# Fitting a nanobody to a mixed hydrophobic and charged site on a LuxR family regulator

A surface that mixes leucines and aromatic rings with charged side chains poses a double problem. A binder has to cover the greasy parts without stranding the neighbouring charges away from both water and a partner. That was the situation on this LuxR family transcriptional regulator from Cytophagaceae, whose sequence here may represent just one domain.

Target sequence: MKKSSQFSDFDFTSREIEILRLAKNAYSCKEIADLLFISELTVRKHRQNILLKIGCTGKKEFRKFLREIILPPP

Starting nanobody (VHH): QVQLQESGGGLVQPGGSLRLSCAASGRIYSPKAMSWFRQAPGKEREFVATADFTRDATFYADSVQGRFTVSRDNAKNTVYLQMNSLKPEDTAVYYCAIADRLPSGSTKHYWGQGTQVTVSS

Computed backbone of the complex, before any changes:
Amino acid sequence: MKKSSQFSDFDFTSREIEILRLAKNAYSCKEIADLLFISELTVRKHRQNILLKIGCTGKKEFRKFLREIILPPP
Amino acid sequence: QVQLQESGGGLVQPGGSLRLSCAASGRIYSPKAMSWFRQAPGKEREFVATADFTRDATFYADSVQGRFTVSRDNAKNTVYLQMNSLKPEDTAVYYCAIADRLPSGSTKHYWGQGTQVTVSS
């Protein structure tokens, strides 16, 4: 996993940043799908791509990343 | 069935303002969100703003943050998009959408027909 708390150190797309912002606020994949008007499967696919970019393999590591990451202002 | 009708689009000079309205009619069961999207010619439809009814929260695309405000009038099943400090890159067809949770537990998405916003001198 990359050792950074700055979003700019990862090559996140705009959609991935939107999903990260919602996940940081404890929105579920289903809730995110409702808000972004996409399928839950599509949300999970974006989440997988995020995990690959940060080098995270587990749920516990991802929750730690969410707590520490500094995202761009909304 | 749910119908959405956008209104309030038009031609405006850079720096100007417009207020879009989205009126929902028909049978709505458990609305979760109403959102605004836009599509410029030759580009993919992109997210603009959402009113999240579940948590009474609003969210904005980075490109419109601080310039656009989404609000809701529950008495009239209407959502508004106040667009200030408009720029030529805001030129697009703006679509309203609603996510409605059916009694079955599934969510249905409805889209409006769109309203044209043109920002040009």

The structures and binding effects were all computed rather than measured, and could be mistaken. Numbering runs sequentially along each chain and follows no antibody scheme. Every edit was made in the binder, and "the template" means the best design up to that point.

## The CDR loops and the target's leucine patch

The first design combined A33W in CDR1 with H109R in CDR3. The starting nanobody had no reliable placement on the target, so neither old residue had assignable contacts. Set against it, A33W/H109R was predicted to be a stronger binder and became the template. W33 lay against the target's D34 and L35, while R109 formed a salt bridge with D34, hydrogen-bonded to its backbone and leaned on target F37. A broad ring and a long cation plausibly suited this greasy, acidic stretch, although the design could not separate their contributions.

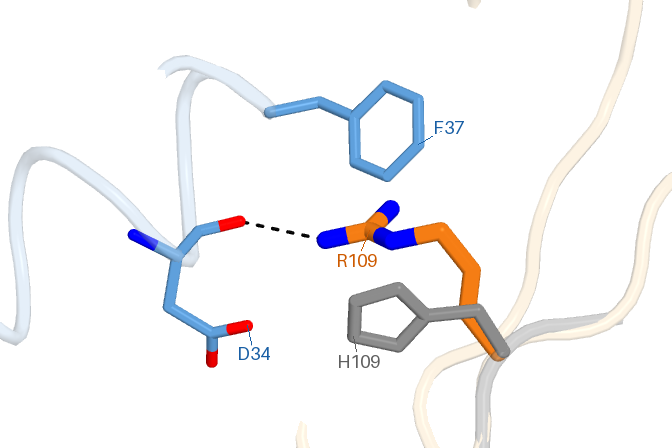
H109R beside target D34 and F37, with the old binder laid onto the new pose; in the close-ups the old side chain is gray, the new one orange and the target's residues blue. Only one of the repeated predictions is pictured each time, with dashes for its possible hydrogen bonds; the text goes by what most predictions agree on, which may be fewer bonds.

F59L/R109I changed CDR2's F59, which rested on target L22, N25 and Y27, along with the arginine that held target D34 and F37. Relative to the template, the pair seemed to strongly disfavor complex formation in the model, and no dependable pose emerged. A ring and a charge had gone together, so either loss could have been responsible.

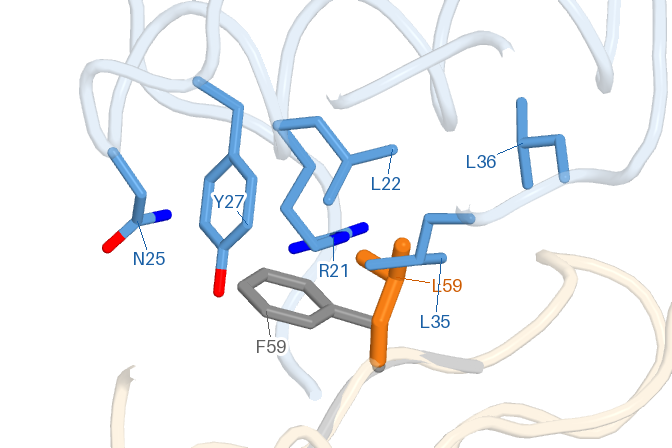
F59L with target R21, L22, N25, Y27, L35 and L36, the variant laid onto the earlier design's pose.

F59G altered only the phenylalanine, removing the side chain that met target L22, N25 and Y27. This design was predicted to bind far more loosely and could not be placed with confidence. Glycine presumably left that surface uncovered, and may also have loosened the binder's backbone.

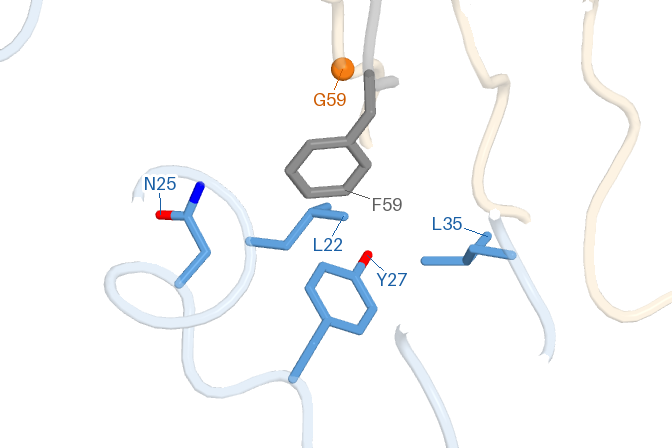
F59G near target L22, N25, Y27 and L35.

W33L replaced the CDR1 indole lying over target D34 and L35. The modelled variant engaged the target less strongly than the template did, with no trustworthy pose. Leucine was still hydrophobic, which suggested that the position needed a ring's breadth or flatness as well.

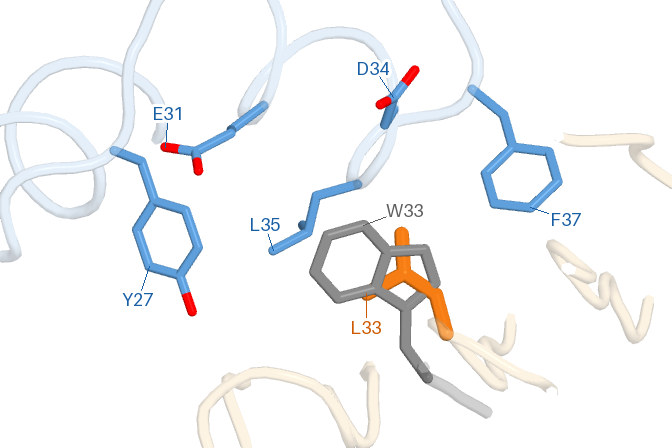
W33L near target Y27, E31, D34, L35 and F37.

F59I put a branched aliphatic side chain in place of the ring touching target L22, N25 and Y27. It came out as a roughly equivalent binder in the prediction, and the template kept F59. I59 settled against target Y27 and L35. In the framework, binder D62 gave up its contact with target S14 and a backbone hydrogen bond with E18, but gained a salt bridge to R21. The rearranged contacts may have compensated for the missing ring.

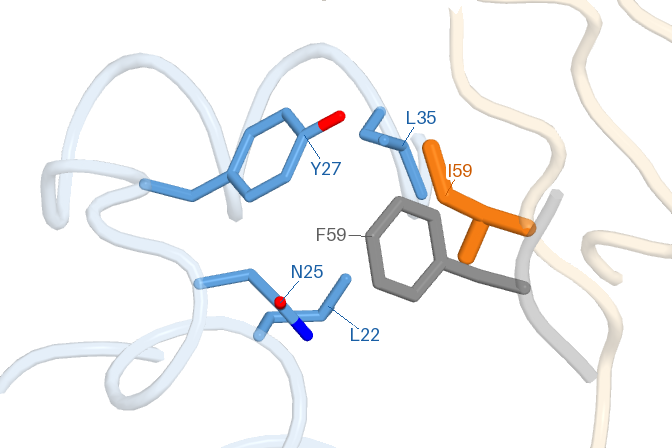
F59I among target L22, N25, Y27 and L35.

## The surface around target E31 and Y27

K32R exchanged one positive CDR1 residue for another, at a position where lysine had made no consistent target contact. Relative to the template, it seemed to strongly favor complex formation in the model, and it was carried forward. R32 formed a salt bridge with target E31, and its neighbour W33 extended onto Y27 and E31. Binder D62 exchanged its hydrogen bond to target S14 for a salt bridge with R21, while F59 moved off N25 and Y27. Arginine reaches slightly farther than lysine and has a flat end well shaped for a carboxylate, which probably helped reseat the interface.

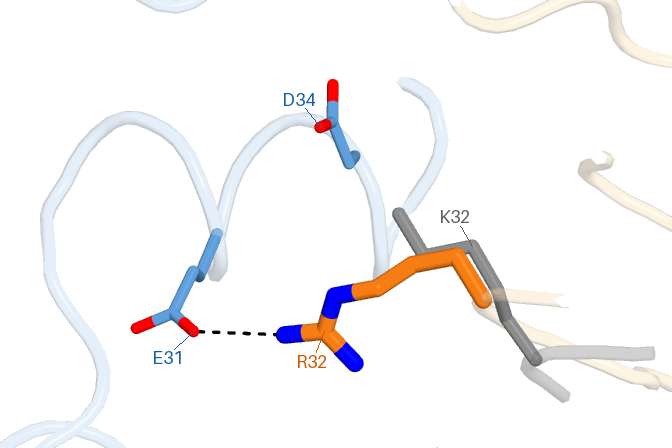
K32R beside target E31 and D34.

F59W enlarged the CDR2 ring, which in this template touched target R21, L22 and L35. The design was predicted to bind more tightly and became the new template. W59 kept those contacts, also covered N25 and Y27, and hydrogen-bonded to Y27. The indole probably suited this partly polar patch because it offered both more surface and an NH group that phenylalanine lacks.

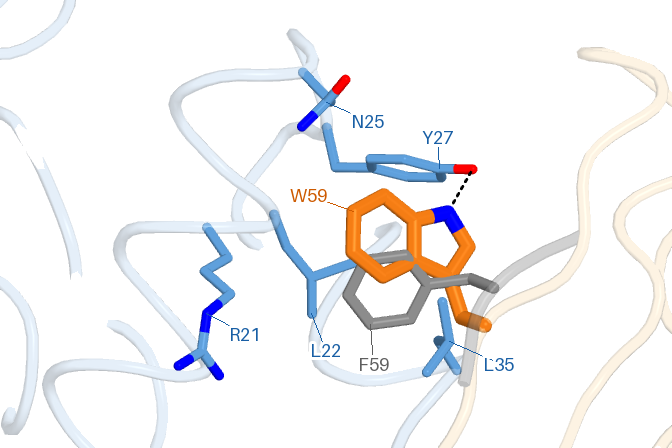
F59W among target R21, L22, N25, Y27 and L35.

W33F reduced the CDR1 ring that now spanned target Y27, D34 and L35. In the model it engaged the target about as strongly as the template did, and W33 stayed. F33 touched the same residues. Elsewhere, binder R109 lost its hydrogen bond to the D34 backbone, while binder R55 gained one to the N25 backbone and R32 and A97 added packing against target E31 and F37, respectively. Considered alongside the leucine result, this pointed to an aromatic face as the useful feature, with the indole NH dispensable here.

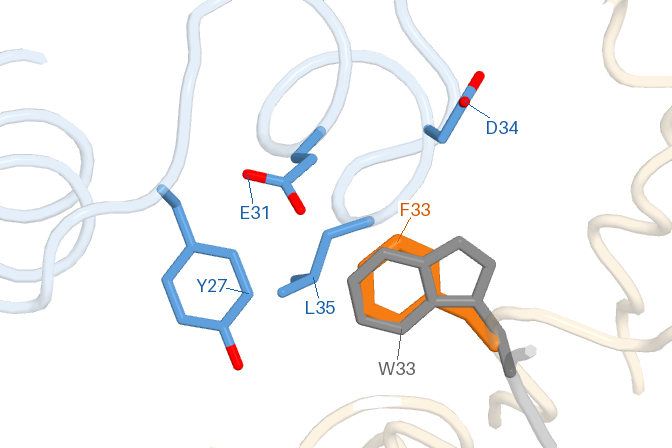
W33F against target Y27, E31, D34 and L35.

D52N neutralized a CDR2 aspartate that nestled against target Y27 and hydrogen-bonded to it. Set against the template, it was predicted to be a much weaker binder, and no credible pose remained. Asparagine has nearly the same shape, so the carboxylate itself probably mattered, perhaps as the stronger acceptor for the tyrosine hydroxyl.

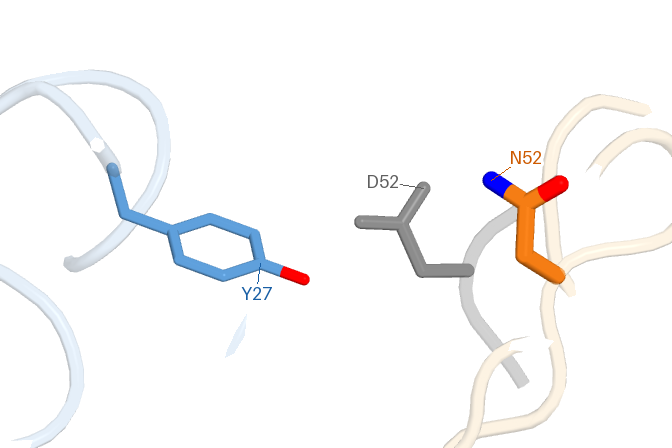
D52N beside target Y27, the variant laid onto the earlier design's pose.

D52V put a small hydrophobic branch where the aspartate had touched and hydrogen-bonded to target Y27. It seemed to strongly disfavor the modelled complex, again leaving the placement uncertain. Valine could in principle lie against a tyrosine ring, but it offered the hydroxyl nothing, consistent with a polar requirement.

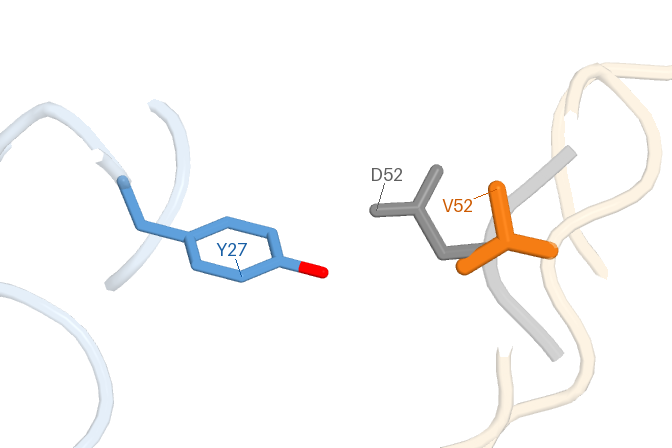
D52V beside target Y27, the variant laid onto the earlier design's pose.

R55I changed a CDR2 arginine that hydrogen-bonded to the backbone of target A26, lay along Y27 and formed a salt bridge with E31. This design was predicted to bind far more loosely. I55 only grazed Y27, and binder D52 also lost its packing there. Isoleucine apparently had neither the reach nor the polar end needed to link the target's loop to the nearby glutamate.

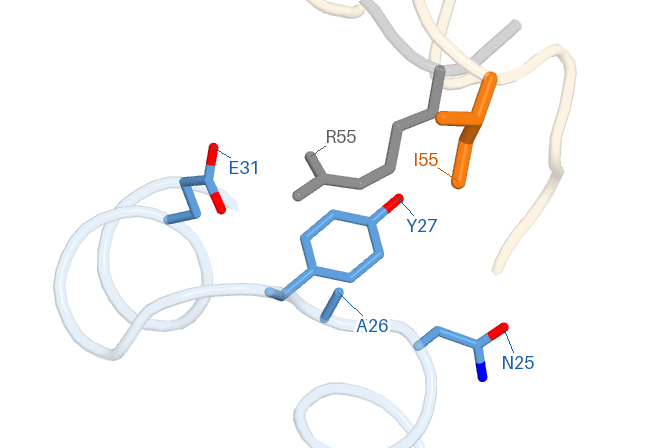
R55I near target N25, A26, Y27 and E31.

## Contacts across target L35, D34 and Y27

W33S swapped the ring covering target Y27, D34 and L35 for a small polar side chain. The modelled variant engaged the target much less strongly than the template did. S33 merely brushed D34, L35 and target F37. Binder R32 lost its salt bridge to E31, and both F47 and W59 came off L35. New contacts from binder D52, R55 and A97 did not make up for this, suggesting that the ring had also helped position its neighbours.

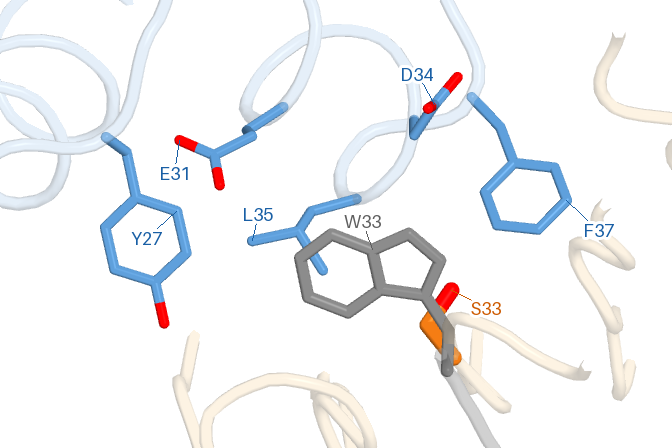
W33S near target Y27, E31, D34, L35 and F37.

T50I replaced a CDR2 threonine that sat against target L35. Set against the template, it was predicted to be a far weaker binder, with no reliable pose. The contacts alone did not explain this, since isoleucine would normally suit a leucine partner. The space may have been too tight, or the threonine hydroxyl may have supported the binder's own structure.

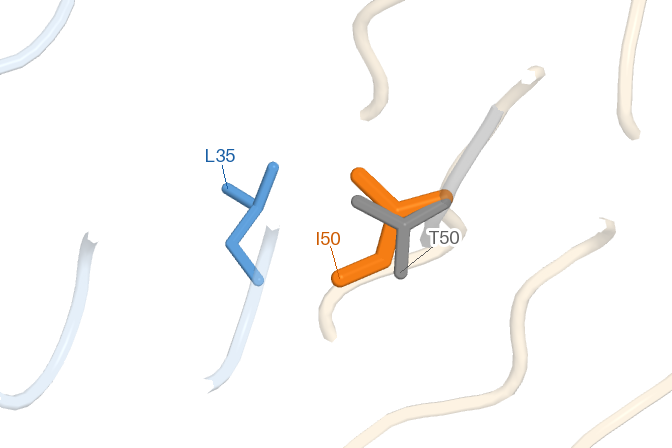
T50I beside target L35, the variant laid onto the earlier design's pose.

R109T shortened the CDR3 arginine, which in this template hydrogen-bonded to the backbone of target D34 and rested on target F37, though without its earlier salt bridge. The edit seemed to strongly disfavor complex formation in the model, and no clear placement survived. Threonine can donate a hydrogen bond, but it was uncharged and probably too short to reach these partners.

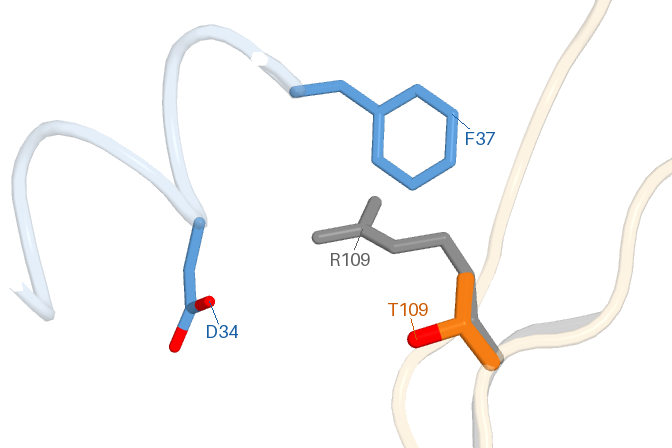
R109T near target D34 and F37, the variant laid onto the earlier design's pose.

D52A trimmed the aspartate that touched and hydrogen-bonded to target Y27 down to a methyl group. It was predicted to bind much more loosely and gave no dependable pose. Alanine was unlikely to crowd anything, so the missing carboxylate was the simplest explanation shared by all the substitutions here.

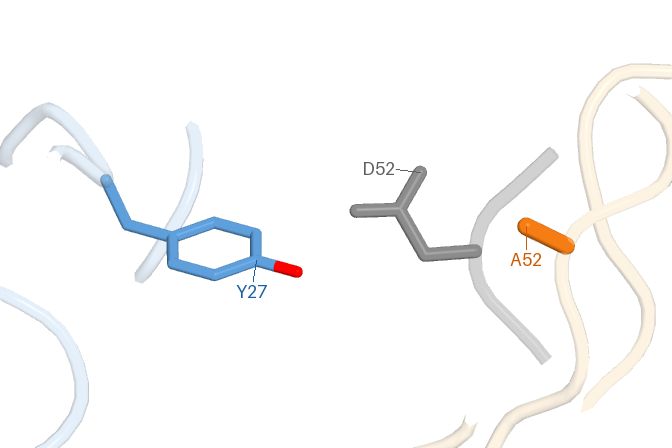
D52A beside target Y27, the variant laid onto the earlier design's pose.

W59L replaced the indole that covered target R21, L22, N25, Y27 and L35 and hydrogen-bonded to Y27. In the model it engaged the target far less strongly than the template did. L59 reached only Y27 and L35, without the hydrogen bond, and binder D52 lost its packing against Y27. Leucine probably covered too little of the patch. Isoleucine had made similar contacts and held even, but that comparison was against phenylalanine, before K32R.

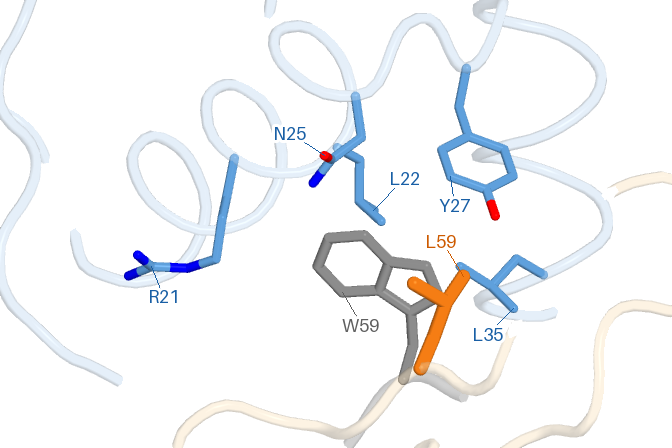
W59L among target R21, L22, N25, Y27 and L35.

R55D reversed the charge of the arginine that engaged target Y27, E31 and the A26 backbone. Set against the template, it was predicted to be a much weaker binder and could not be positioned reliably. Repulsion from E31 may have contributed, but neutral isoleucine had also fared badly, so losing arginine's own interactions was probably enough.

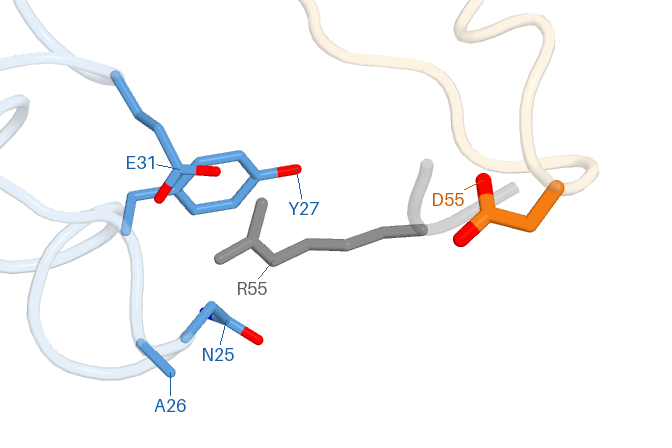
R55D near target N25, A26, Y27 and E31, the variant laid onto the earlier design's pose.

R109Q offered a fairly long, neutral hydrogen-bond donor in place of the arginine contacting target F37 and the D34 backbone. It seemed to strongly disfavor the modelled complex, leaving no convincing pose. Together with threonine, this suggested that polarity alone was insufficient. Arginine's length, its charge near an acidic residue, or its flat end beside the ring could each have mattered.

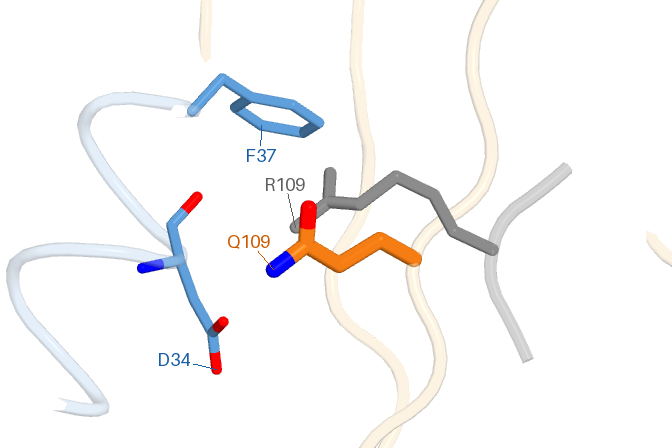
R109Q near target D34 and F37, the variant laid onto the earlier design's pose.

W59M put a flexible hydrophobic chain where the indole had spanned target R21, L22, N25, Y27 and L35 and hydrogen-bonded to Y27. It was predicted to bind far more loosely. M59 touched only Y27, and binder D52 again lost its packing against that ring. Flexibility apparently could not substitute for tryptophan's broad, rigid surface and NH group.

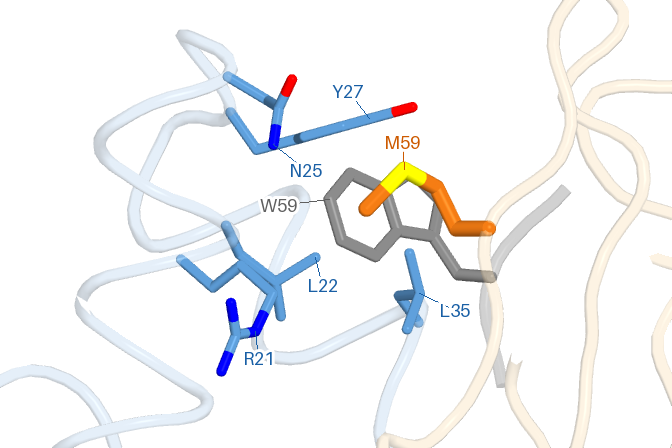
W59M among target R21, L22, N25, Y27 and L35.

## The interface as a whole

The best design overall was K32R/A33W/F59W/H109R. It had a confidently modelled interface and was predicted to bind far better than the starting nanobody.

Final sequence: QVQLQESGGGLVQPGGSLRLSCAASGRIYSPRWMSWFRQAPGKEREFVATADFTRDATWYADSVQGRFTVSRDNAKNTVYLQMNSLKPEDTAVYYCAIADRLPSGSTKRYWGQGTQVTVSS

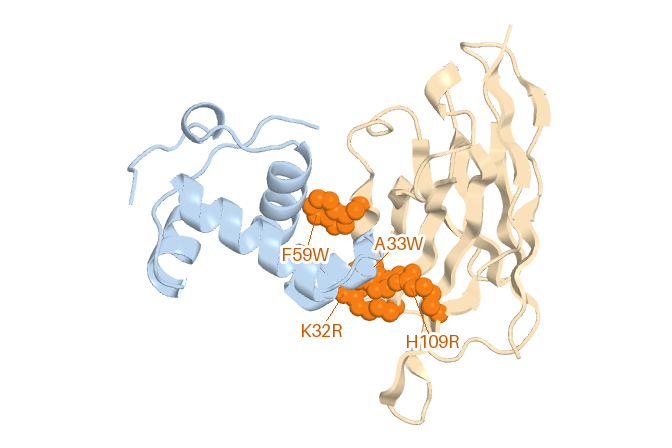
The whole final complex, with the target in pale blue, the binder in pale orange and side chains that differ from the start as orange spheres.

The predictions favored aromatic cover over target Y27 and L35, bordered by specific polar contacts. Binder position 33 suited tryptophan or phenylalanine, while position 59 did best with tryptophan, which also hydrogen-bonded to Y27. That tyrosine wanted aspartate at binder 52, and threonine at 50 was preferred to isoleucine beside L35.

Along the acidic edge, the predictions favored arginine at binder 32 for target E31, at 55 for E31, Y27 and the A26 backbone, and at 109 for the D34 backbone and target F37. The framework contributed too, although it was never edited. Binder F37, R45, F47 and W111 together covered target L35, L36 and F37, and binder D62 and Q65 touched P74. D62 also paired with target R21, despite sitting near the like-charged E18.

The changes to avoid, on these predictions, were giving up the ring at 33, shrinking W59 to leucine or methionine, neutralizing D52, adding bulk at 50, and replacing the arginines with shorter side chains, even positively charged lysine at 32.